The starting design is an antibody Fv modelled against a STAS domain-containing protein from Streptomyces. All structures and binding outcomes described here come from computation, not measurement.

Target sequence: MTTSPDAEPHAASPSPGPRRTVRLALTGDLDHDTCGDLLRQVRLALREHEGAEELRLDCGELGAVDSMGLSTLLQIHREACRDGIGFRLDDIGPVLKRLLDLTGTYEHLHASQGPTTAADGQHP

Starting design: VH: EVKLDETGGGLVQPGRPMKLSCVASGFTFSRFNINWVRQSPEKGLEWVAQIYNPGLKYETYYSDSVKGRFTISRDDSKSSVYLQMNNLRAEDMGIYYCTSKGRKNFYWGQGTLVTVSA VL: DVVMTQTPLSLPVSLGDQASISCRSSQSLDEDDGYIELHWYLQKPGQSPKLLIYKGSNRASGVPDRFSGSGSGTDFTLKISRVEAEDLGVYFCSQSDEDTPTFGGGTKLEIK

Backbone model:
């Protein structure tokens, strides 16, 4: 059930621990036309959820990502880490995964999750 | 309850080393960036060093006055941060605070006094 | 480095007065995202600094509403609408960024 994650955090059920997760769904292309709106949306969501401990961006319906889009993901990651908020990209499609691997950014974007996830996937 | 406890201060002769420690509790230490800040009557509050969390690859930064002499490190499994101070000088004297910064939570320890005297 | 200049260095007041402390930065602290990494601390005698105002104007937990922060660019102000005895001590402004946080020299709030 309870349903799949959605674009906005819900308080539908209590978490078993103190963690709070803000989840935003990414839809459409992430490029110079849309990256500013995404950054604004993330900042607002985190402000509205002052107890947030983790930010997850659901990439299942994400379209193309250009260099501005990647830079925006990196900026979001940096801002989250700077404020002590974990960062995760969920449901990464194969095209985005290849982009992240080719640019060497996959492990960087997942480093805040601890060594048992992103660090174990570090490429030689 | 959030707590930062600094230890390791004391009297040291010029040119000698000293290591400070800071143990944290009451928050998720591995998500936070940690600073050392010192305070003296002559210079007031003075940032010394910073170490980032693993999401920012544990990057470190130092003020010019300590670069090359001081080393900041952390052990997240012990919720601890360290400041190795080599070749101490009179101008390094002061109260050293361990601090952390999050979105709206800025925590300071009680400080540990470093006295540099012949 | 960003130099933070506070005025006045000493601010004598009577209890119940309004107090105003100024902080000026050597370069603009305005961020593209609308955040201002400017913070205010109070240090009471024998204690470590404690956060009062973060990111320009946000009161830290437990801070009374008689404290307010404002400003942008290079000019920032902390106001206390009615000074109480517990407000006495030294006030510091600080800027923080990823690399080189710096602090103002302090303003001592004391009884006339």
């Amino acid at each position: 059930m309870t349903t799949s994650p959605d674009a906005e955090p819900h308080a539908a059920s209590p978490s078993p621990g103190p963690r709070r997760t803000v989840r935003l769904a990414l839809t459409g292309d992430l490029d110079h036309d849309t990256c500013g709106d995404l950054l604004r949306q993330v900042r607002l969501a985190l402000r509205e959820h002052e107890g947030a401990e983790e930010l997850r961006l659901d990439c299942g319906e994400l379209g193309a990502v250009d260099s501005m889009g990647l830079s925006t993901l990196l900026q979001i990651h940096r801002e989250a880490c700077r404020d002590g908020i974990g960062f995760r990209l969920d449901d990464i499609g194969p095209v985005l995964k290849r982009l992240l691997d080719l640019t060497g950014t996959y492990e960087h974007l997942h480093a805040s999750q601890g060594p048992t996830t992103a660090a174990d996937g570090q490429h030689p | 309850e959030v707590k930062l406890d600094e230890t390791g201060g004391g009297l040291v002769q010029p040119g000698r080393p000293m290591k400070l420690s800071c143990v944290a509790s009451g928050f998720t230490f591995s998500r936070f960036n940690i600073n050392w800040v010192r305070q003296s009557p002559e210079k007031g509050l003075e940032w010394v060093a910073q170490i980032y969390n693993p999401g920012l690859k544990y990057e470190t930064y130092y003020s010019d006055s300590v670069k090359g002499r001081f080393t900041i490190s952390r052990d997240d499994s012990k919720s601890s941060v360290y400041l190795q101070m080599n070749n101490l000088r009179a101008e390094d004297m002061g109260i050293y605070y361990c601090t952390s910064k999050g979105r709206k939570n800025f925590y300071w320890g009680q400080g540990t006094l470093v006295t540099v005297s012949a | 480095d960003v130099v933070m200049t506070q005025t006045p260095l000493s601010l004598p007041v009577s209890l119940g007065d309004q107090a105003s402390i100024s902080c000026r930065s050597s370069q603009s602290l305005d961020e593209d995202d609308g955040y201002i990494e400017l913070h205010w601390y109070l240090q009471k005698p024998g204690q470590s600094p404690k956060l009062l105002i973060y990111k320009g104007s946000n009161r830290a937990s437990g801070v009374p509403d008689r404290f307010s922060g404002s400003g942008s660019g290079t000019d920032f102000t902390l106001k206390i609408s009615r000074v109480e005895a517990e407000d006495l001590g030294v006030y510091f402004c600080s800027q923080s960024d990823e690399d080189t946080p710096t602090f103002g020299g302090g303003t001592k709030l004391e009884i006339k």

Heavy- and light-chain residues carry the prefixes H: and L:, and target residues carry none. Numbering is sequential along each chain rather than following an antibody scheme.

The Fv sits across two target helices, one bearing Arg43, Leu46 and Arg47, the other Arg78, Cys81, Arg82 and Asp83. CDR-H1 and CDR-H2 hydrogen-bond to the backbone at the end of the second helix, with CDR-H2 also reaching His108. CDR-H3 lies between Glu50 and Asp83. The light chain packs against Arg43 and Arg47 and forms salt bridges from L:Lys55 to Asp83 and from L:Glu98 to Arg82. Each variant is built on, and compared with, the best design so far, called the template.

## Variant 1

The replacements are H:Arg103Val/H:Lys104Ser/L:Tyr35Glu. In CDR-H3, H:Arg103 hydrogen-bonds to the backbone of Leu46, His49 and Glu50, and H:Lys104 pairs with Glu50. L:Tyr35, in CDR-L1, packs on Arg47.

The predicted effect is negative, and the complex cannot be modelled with confidence. Shortening both CDR-H3 side chains may remove an anchor, but no single replacement can be blamed.

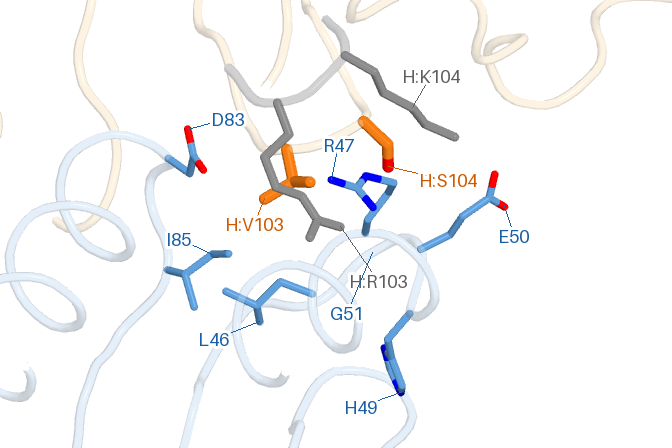
H:Arg103Val/H:Lys104Ser near Leu46, Glu50 and Asp83, with old side chains gray, new ones orange and target residues blue. Each close-up shows one of several predicted models, with close polar atoms joined by dashes; the text follows the consensus of the predictions, so the two can differ.

## Variant 2

H:Lys57Phe/H:Lys101Arg/H:Arg103Leu alters CDR-H2 and CDR-H3. H:Lys57 rests on His108, H:Lys101 grazes Arg82 and Asp83, and H:Arg103 makes the backbone bonds just described.

Predicted affinity increases, and this becomes the template. In a shifted pose, H:Phe57 covers His108 and Ala111, while H:Arg101 forms a salt bridge with Asp83 despite lying near Arg82. H:Leu103 packs on Leu46 and Asp83 and bonds to the latter backbone to backbone. Nonpolar side chains plausibly suit the Leu46 and Ala111 surfaces better than charged ones, although the three contributions are not separated.

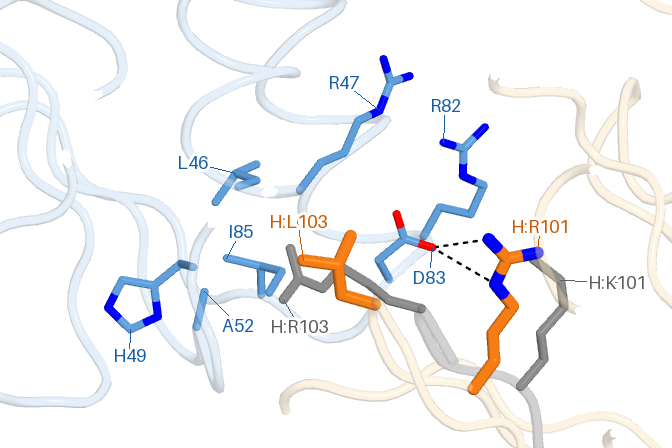
H:Arg103Leu/H:Lys101Arg with Leu46, Arg82, Asp83 and Ile85.

## Variant 3

In H:Arg31Lys/H:Gly102Asp, the outgoing CDR-H1 arginine contacts Glu53 through a backbone hydrogen bond and a salt bridge, and packs on Gly84. H:Gly102 only brushes Asp83.

The variant ranks far lower and yields no reliable pose. Lysine offers fewer hydrogen-bond donors than arginine, and an aspartate could repel Asp83 or strain CDR-H3; either might be responsible.

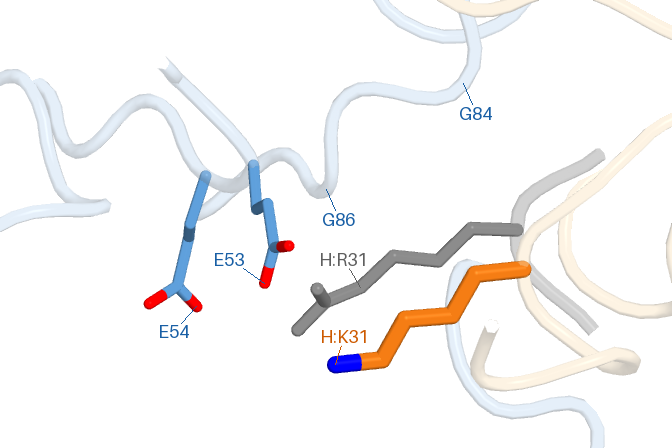
H:Arg31Lys, laid onto the template's pose, near Glu53, Glu54 and Gly84.

## Variant 4

H:Ser30Thr/H:Pro54Tyr/L:Tyr35Lys touches three loops. H:Ser30 has no stable target contact, H:Pro54 lies at the edge of Ala111, and L:Tyr35 packs on Arg47.

Predicted affinity falls. The pose moves, and H:Tyr54 takes up contact with Ala111 as H:Phe57 loses it. H:Thr30 remains unengaged, and L:Lys35 scarcely reaches Arg47. A positive charge probably suits this arginine-bearing helix poorly.

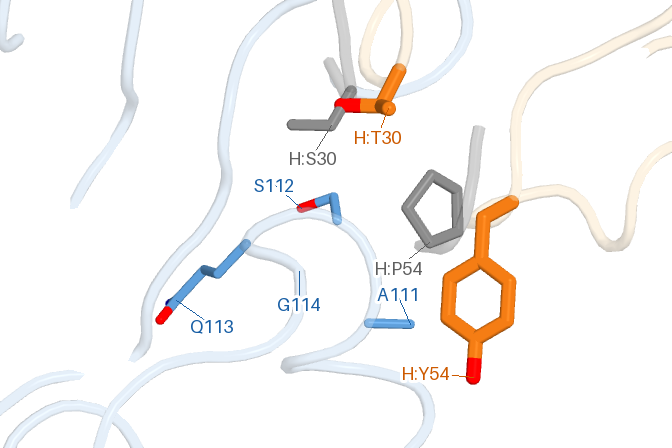
H:Pro54Tyr/H:Ser30Thr beside the target segment from Ala111 to Gly114.

## Variant 5

Here the replacements are H:Arg101Ser/H:Leu103Phe/L:Tyr35Phe. The old residues supply, respectively, a salt bridge to Asp83, packing on Leu46 and Asp83, and packing on Arg47.

The combination is computed to be unfavorable. L:Phe35 still meets Arg47, but H:Ser101 cannot pair with Asp83, and H:Phe103 keeps its backbone bond while leaving Leu46. In the altered pose, H:Lys104 also releases Arg47. The CDR-H3 changes therefore seem the likelier cause.

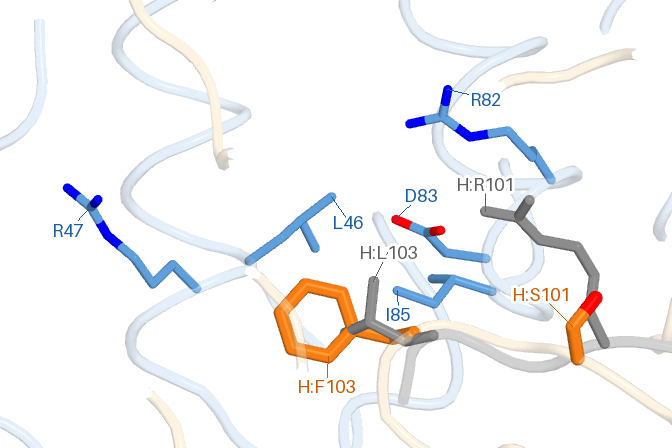
H:Leu103Phe/H:Arg101Ser with Leu46, Arg47, Arg82 and Asp83.

## Variant 6

H:Gly55Arg adds a long side chain to CDR-H2 where glycine makes a backbone-to-backbone hydrogen bond with Ala111.

Predicted affinity decreases. The arginine packs on Ser112, but the backbone bond disappears. Glycine may permit a close approach or loop conformation that a side chain obstructs.

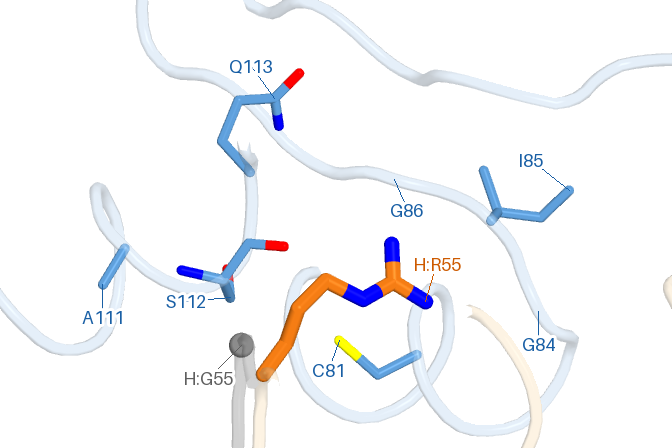
H:Gly55Arg near Cys81, Ala111 and Ser112.

## Variant 7

H:Phe32Tyr/H:Leu56Met/L:Asp32Ser replaces residues that pack on Gly84, pack on Cys81, and form salt bridges with Arg43 and Arg47, respectively.

This variant ranks lower. H:Tyr32 retains Gly84, and H:Met56 adds His108 to its Cys81 contact, whereas L:Ser32 makes no lasting contact. Losing the acid opposite the arginines is the most evident explanation, though it is not tested alone.

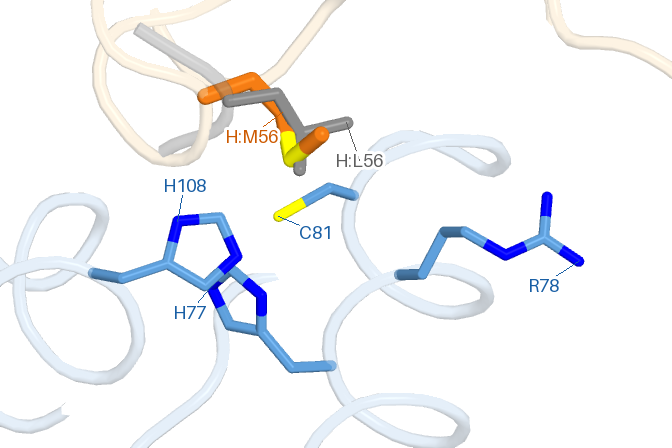
H:Leu56Met with His77, Arg78, Cys81 and His108.

## Variant 8

H:Pro54Lys/L:Tyr35Glu exchanges the proline that skims Ala111 and the tyrosine that lies on Arg47.

The predicted effect is positive, and both replacements enter the template. H:Lys54 pairs with Asp120, and L:Glu35 with Arg43, albeit close to the like-charged Glu79. The target's C-terminal tail also meets H:Tyr58 and the framework residues H:Ser73 and H:Arg74. Complementary charges and the added tail contacts may both contribute. Evidently L:Glu35, also present in variant 1, is tolerated in this setting.

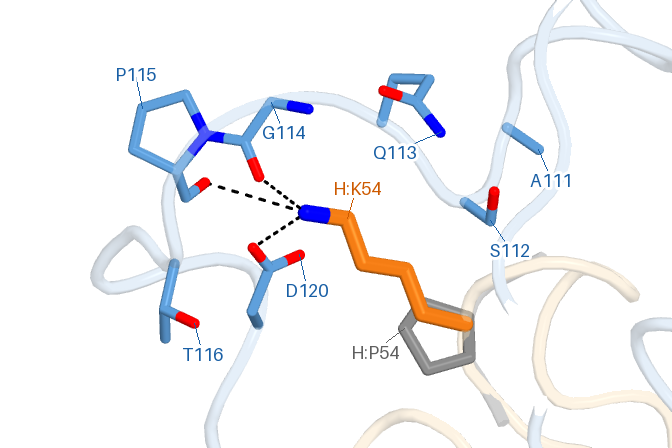
H:Pro54Lys with the Ala111 to Thr116 segment and Asp120.

## Variant 9

L:Glu35Tyr/L:Lys55Trp removes the glutamate paired with Arg43 and the CDR-L2 lysine that pairs with Asp83 near Arg82.

Predicted affinity is essentially unchanged, so the template stands. Both aromatic rings pack on Arg47, and L:Asp33 switches its salt bridge from Arg43 to Arg47. Packing against the arginine may offset the lost charge pairs.

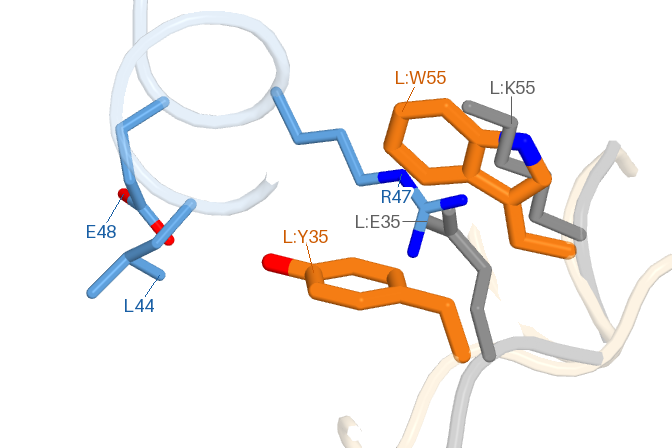
L:Glu35Tyr/L:Lys55Trp near Leu44, Arg47 and Glu48, with the old binder laid onto the new pose.

## Variant 10

L:Asp33Asn/L:Gly34Glu/L:Asp97Ser redistributes acidic residues in CDR-L1 and CDR-L3. L:Asp33 contacts Leu39, Arg43 and Gln75 but sits near Glu79. Neither L:Gly34 nor L:Asp97 engages the target consistently.

Predicted affinity rises, and all three are carried forward. L:Asn33 keeps the backbone hydrogen bond to Arg43, shedding both the salt bridge and the repulsion from Glu79. However, L:Glu34 now approaches Glu79, and L:Ser97 makes no steady contact. These contacts do not readily explain the gain.

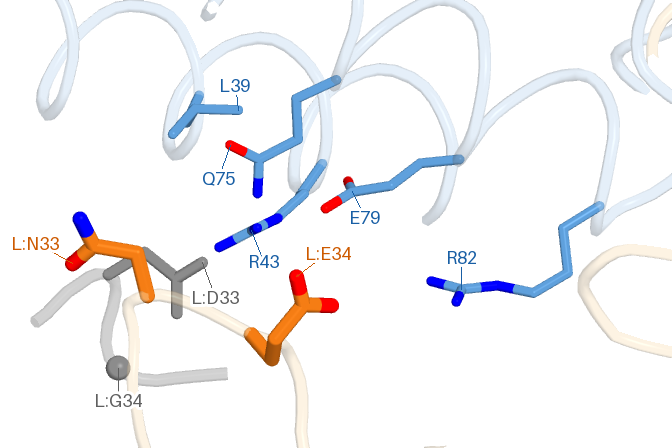
L:Asp33Asn/L:Gly34Glu with Leu39, Arg43, Gln75 and Glu79.

## Variant 11

H:Gly55Ala adds just a methyl group to the glycine, whose backbone now hydrogen-bonds to His77.

The replacement is computed to be unfavorable. Alanine touches Ser112, but the His77 bond is lost, as are the contacts from H:Asn53 to Cys81 and from H:Leu56 to Arg78. Together with variant 6, this suggests that even a small side chain disturbs the seating of CDR-H2.

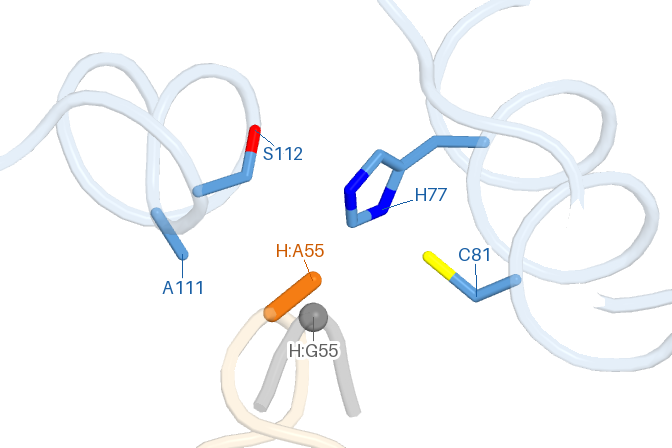
H:Gly55Ala with His77, Cys81, Ala111 and Ser112.

## Variant 12

H:Phe57Leu substitutes an aliphatic side chain for the ring lying on His108 and Ala111.

Predicted affinity falls. Leucine hardly reaches His108, the H:Gly55 bond to His77 goes, and contacts with His123 and Pro124 in the tail are lost. This single replacement suggests that the site needs the size or flat face of phenylalanine, beyond hydrophobicity alone.

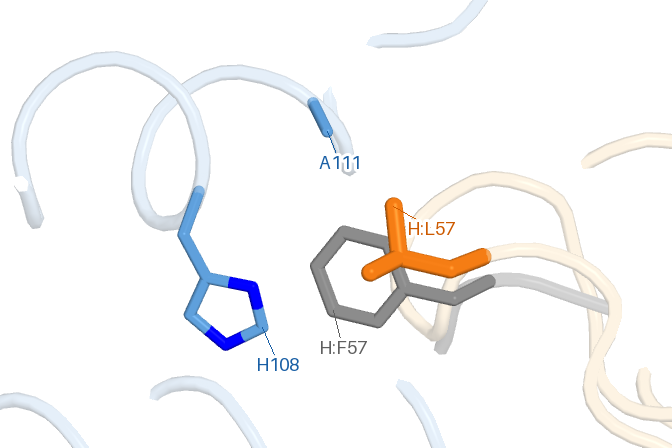
H:Phe57Leu beside His108 and Ala111.

## Variant 13

H:Phe32His places a smaller, polar ring in CDR-H1, where phenylalanine packs on Gly84.

The variant ranks higher and becomes the template. Histidine itself has no persistent target contact. Nearby, however, H:Thr28 gains a hydrogen bond to Glu53, and H:Arg31 gains a salt bridge with Glu54 and a bond to the Ser112 backbone. The benefit is probably indirect, arising from a repositioned CDR-H1.

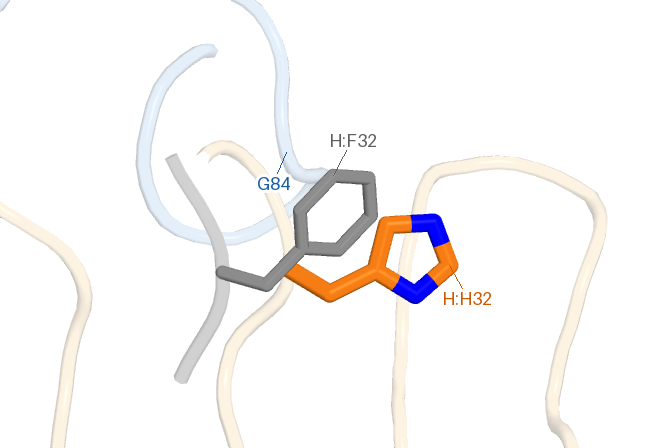
H:Phe32His beside Gly84.

## Variant 14

H:Arg101Lys restores the original residue at the position paired with Asp83.

The predicted effect is neutral, and arginine is retained. Lysine makes the same salt bridge, so positive charge appears to matter more than which side chain carries it. This hints that the gain in variant 2 came mainly from its other replacements.

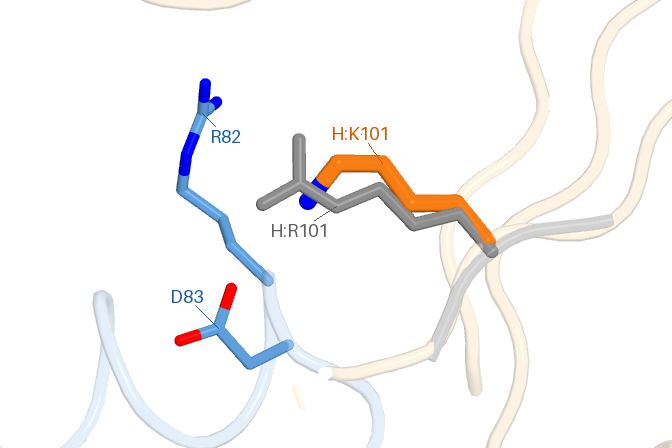
H:Arg101Lys with Arg82 and Asp83.

## Variant 15

In H:Arg31Asn/H:Leu56Asp, the departing arginine contacts Glu53, Glu54, Gly84 and Ser112, and the leucine packs on Arg78, Cys81 and Arg82.

Predicted affinity decreases sharply. H:Asn31 keeps Glu53 and Gly84 but loses the other partners, and H:Asp56 makes only marginal contact with Cys81. The pose shifts, breaking hydrogen bonds from H:Asn33 and H:Tyr52 to the end of that helix. Despite the flanking arginines, position 56 seems to need nonpolar packing, although the lost Glu54 salt bridge may matter as well.

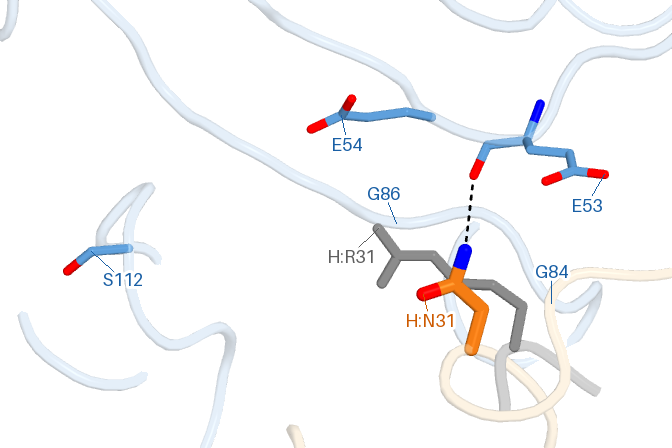
H:Arg31Asn with Glu53, Glu54, Gly84 and Ser112.

## Variant 16

H:Leu56Tyr/H:Tyr58Asp changes the same leucine on Arg78, Cys81 and Arg82, along with the CDR-H2 tyrosine that packs on His123.

The predicted effect is strongly negative. H:Tyr56 spreads over His77, Arg78, Cys81 and His108, while H:Asp58 leaves the target. The Fv moves, and the CDR-H1 bonds gained in variant 13 disappear. The larger ring may displace the binder, and the lost tail contact may add to the cost.

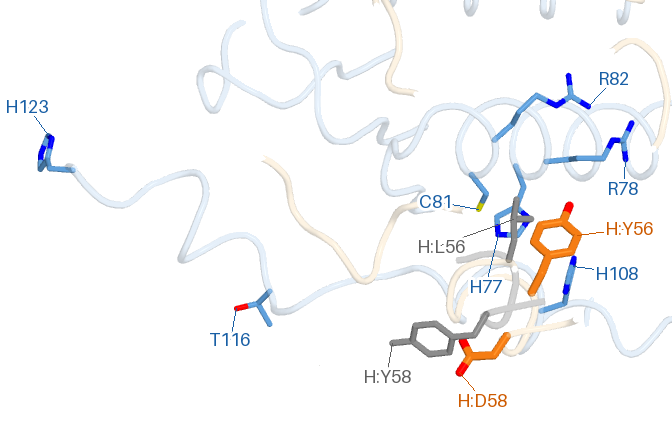
H:Leu56Tyr/H:Tyr58Asp with His77, Arg78, Cys81, His108 and His123.

## Final design and target preferences

Variant 13 is the best design overall. Its predicted binding ranks far above that of the start, and its interface is confidently modelled. It carries H:Phe32His/H:Pro54Lys/H:Lys57Phe/H:Lys101Arg/H:Arg103Leu and L:Asp33Asn/L:Gly34Glu/L:Tyr35Glu/L:Asp97Ser.

Final sequence: VH: EVKLDETGGGLVQPGRPMKLSCVASGFTFSRHNINWVRQSPEKGLEWVAQIYNKGLFYETYYSDSVKGRFTISRDDSKSSVYLQMNNLRAEDMGIYYCTSRGLKNFYWGQGTLVTVSA VL: DVVMTQTPLSLPVSLGDQASISCRSSQSLDEDNEEIELHWYLQKPGQSPKLLIYKGSNRASGVPDRFSGSGSGTDFTLKISRVEAEDLGVYFCSQSSEDTPTFGGGTKLEIK

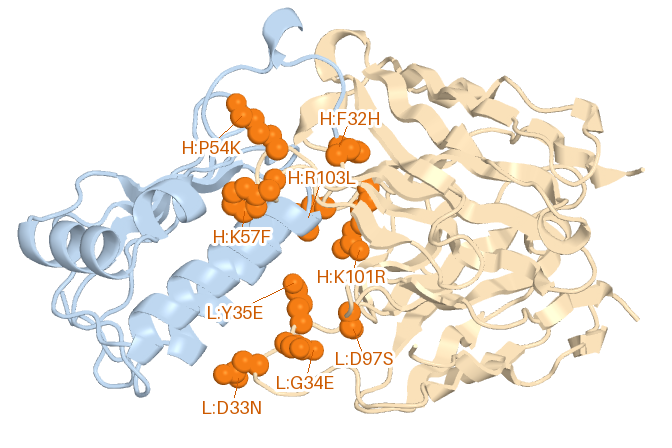
The final complex, with the target pale blue, the binder pale orange and side chains that differ from the start shown as orange spheres.

The predictions favor a binder centered on Cys81, Arg82 and Asp83, with H:Asn33, H:Tyr52, H:Asn53 and the CDR-L3 backbone supplying hydrogen bonds. Single replacements give the clearest guidance: glycine at H:55, phenylalanine over leucine at H:57, histidine over phenylalanine at H:32, and either arginine or lysine at H:101 opposite Asp83.

Combined replacements point, less firmly, to leucine at H:56 against Cys81, leucine at H:103 against Leu46, and arginine at H:31 near Glu53 and Glu54. Arg43 and Arg47 accept acidic or aromatic partners from the light chain. Contacts with the target's tail deserve more caution, since H:Lys54 ends up bonded to the Gln113 backbone instead of Asp120.

The predictions argue against any side chain at H:55. More tentatively, they disfavor an acid or bulky ring at H:56, an acid at H:58 or H:102, lysine at L:35, and removal of the charges at H:31, H:101 or L:32.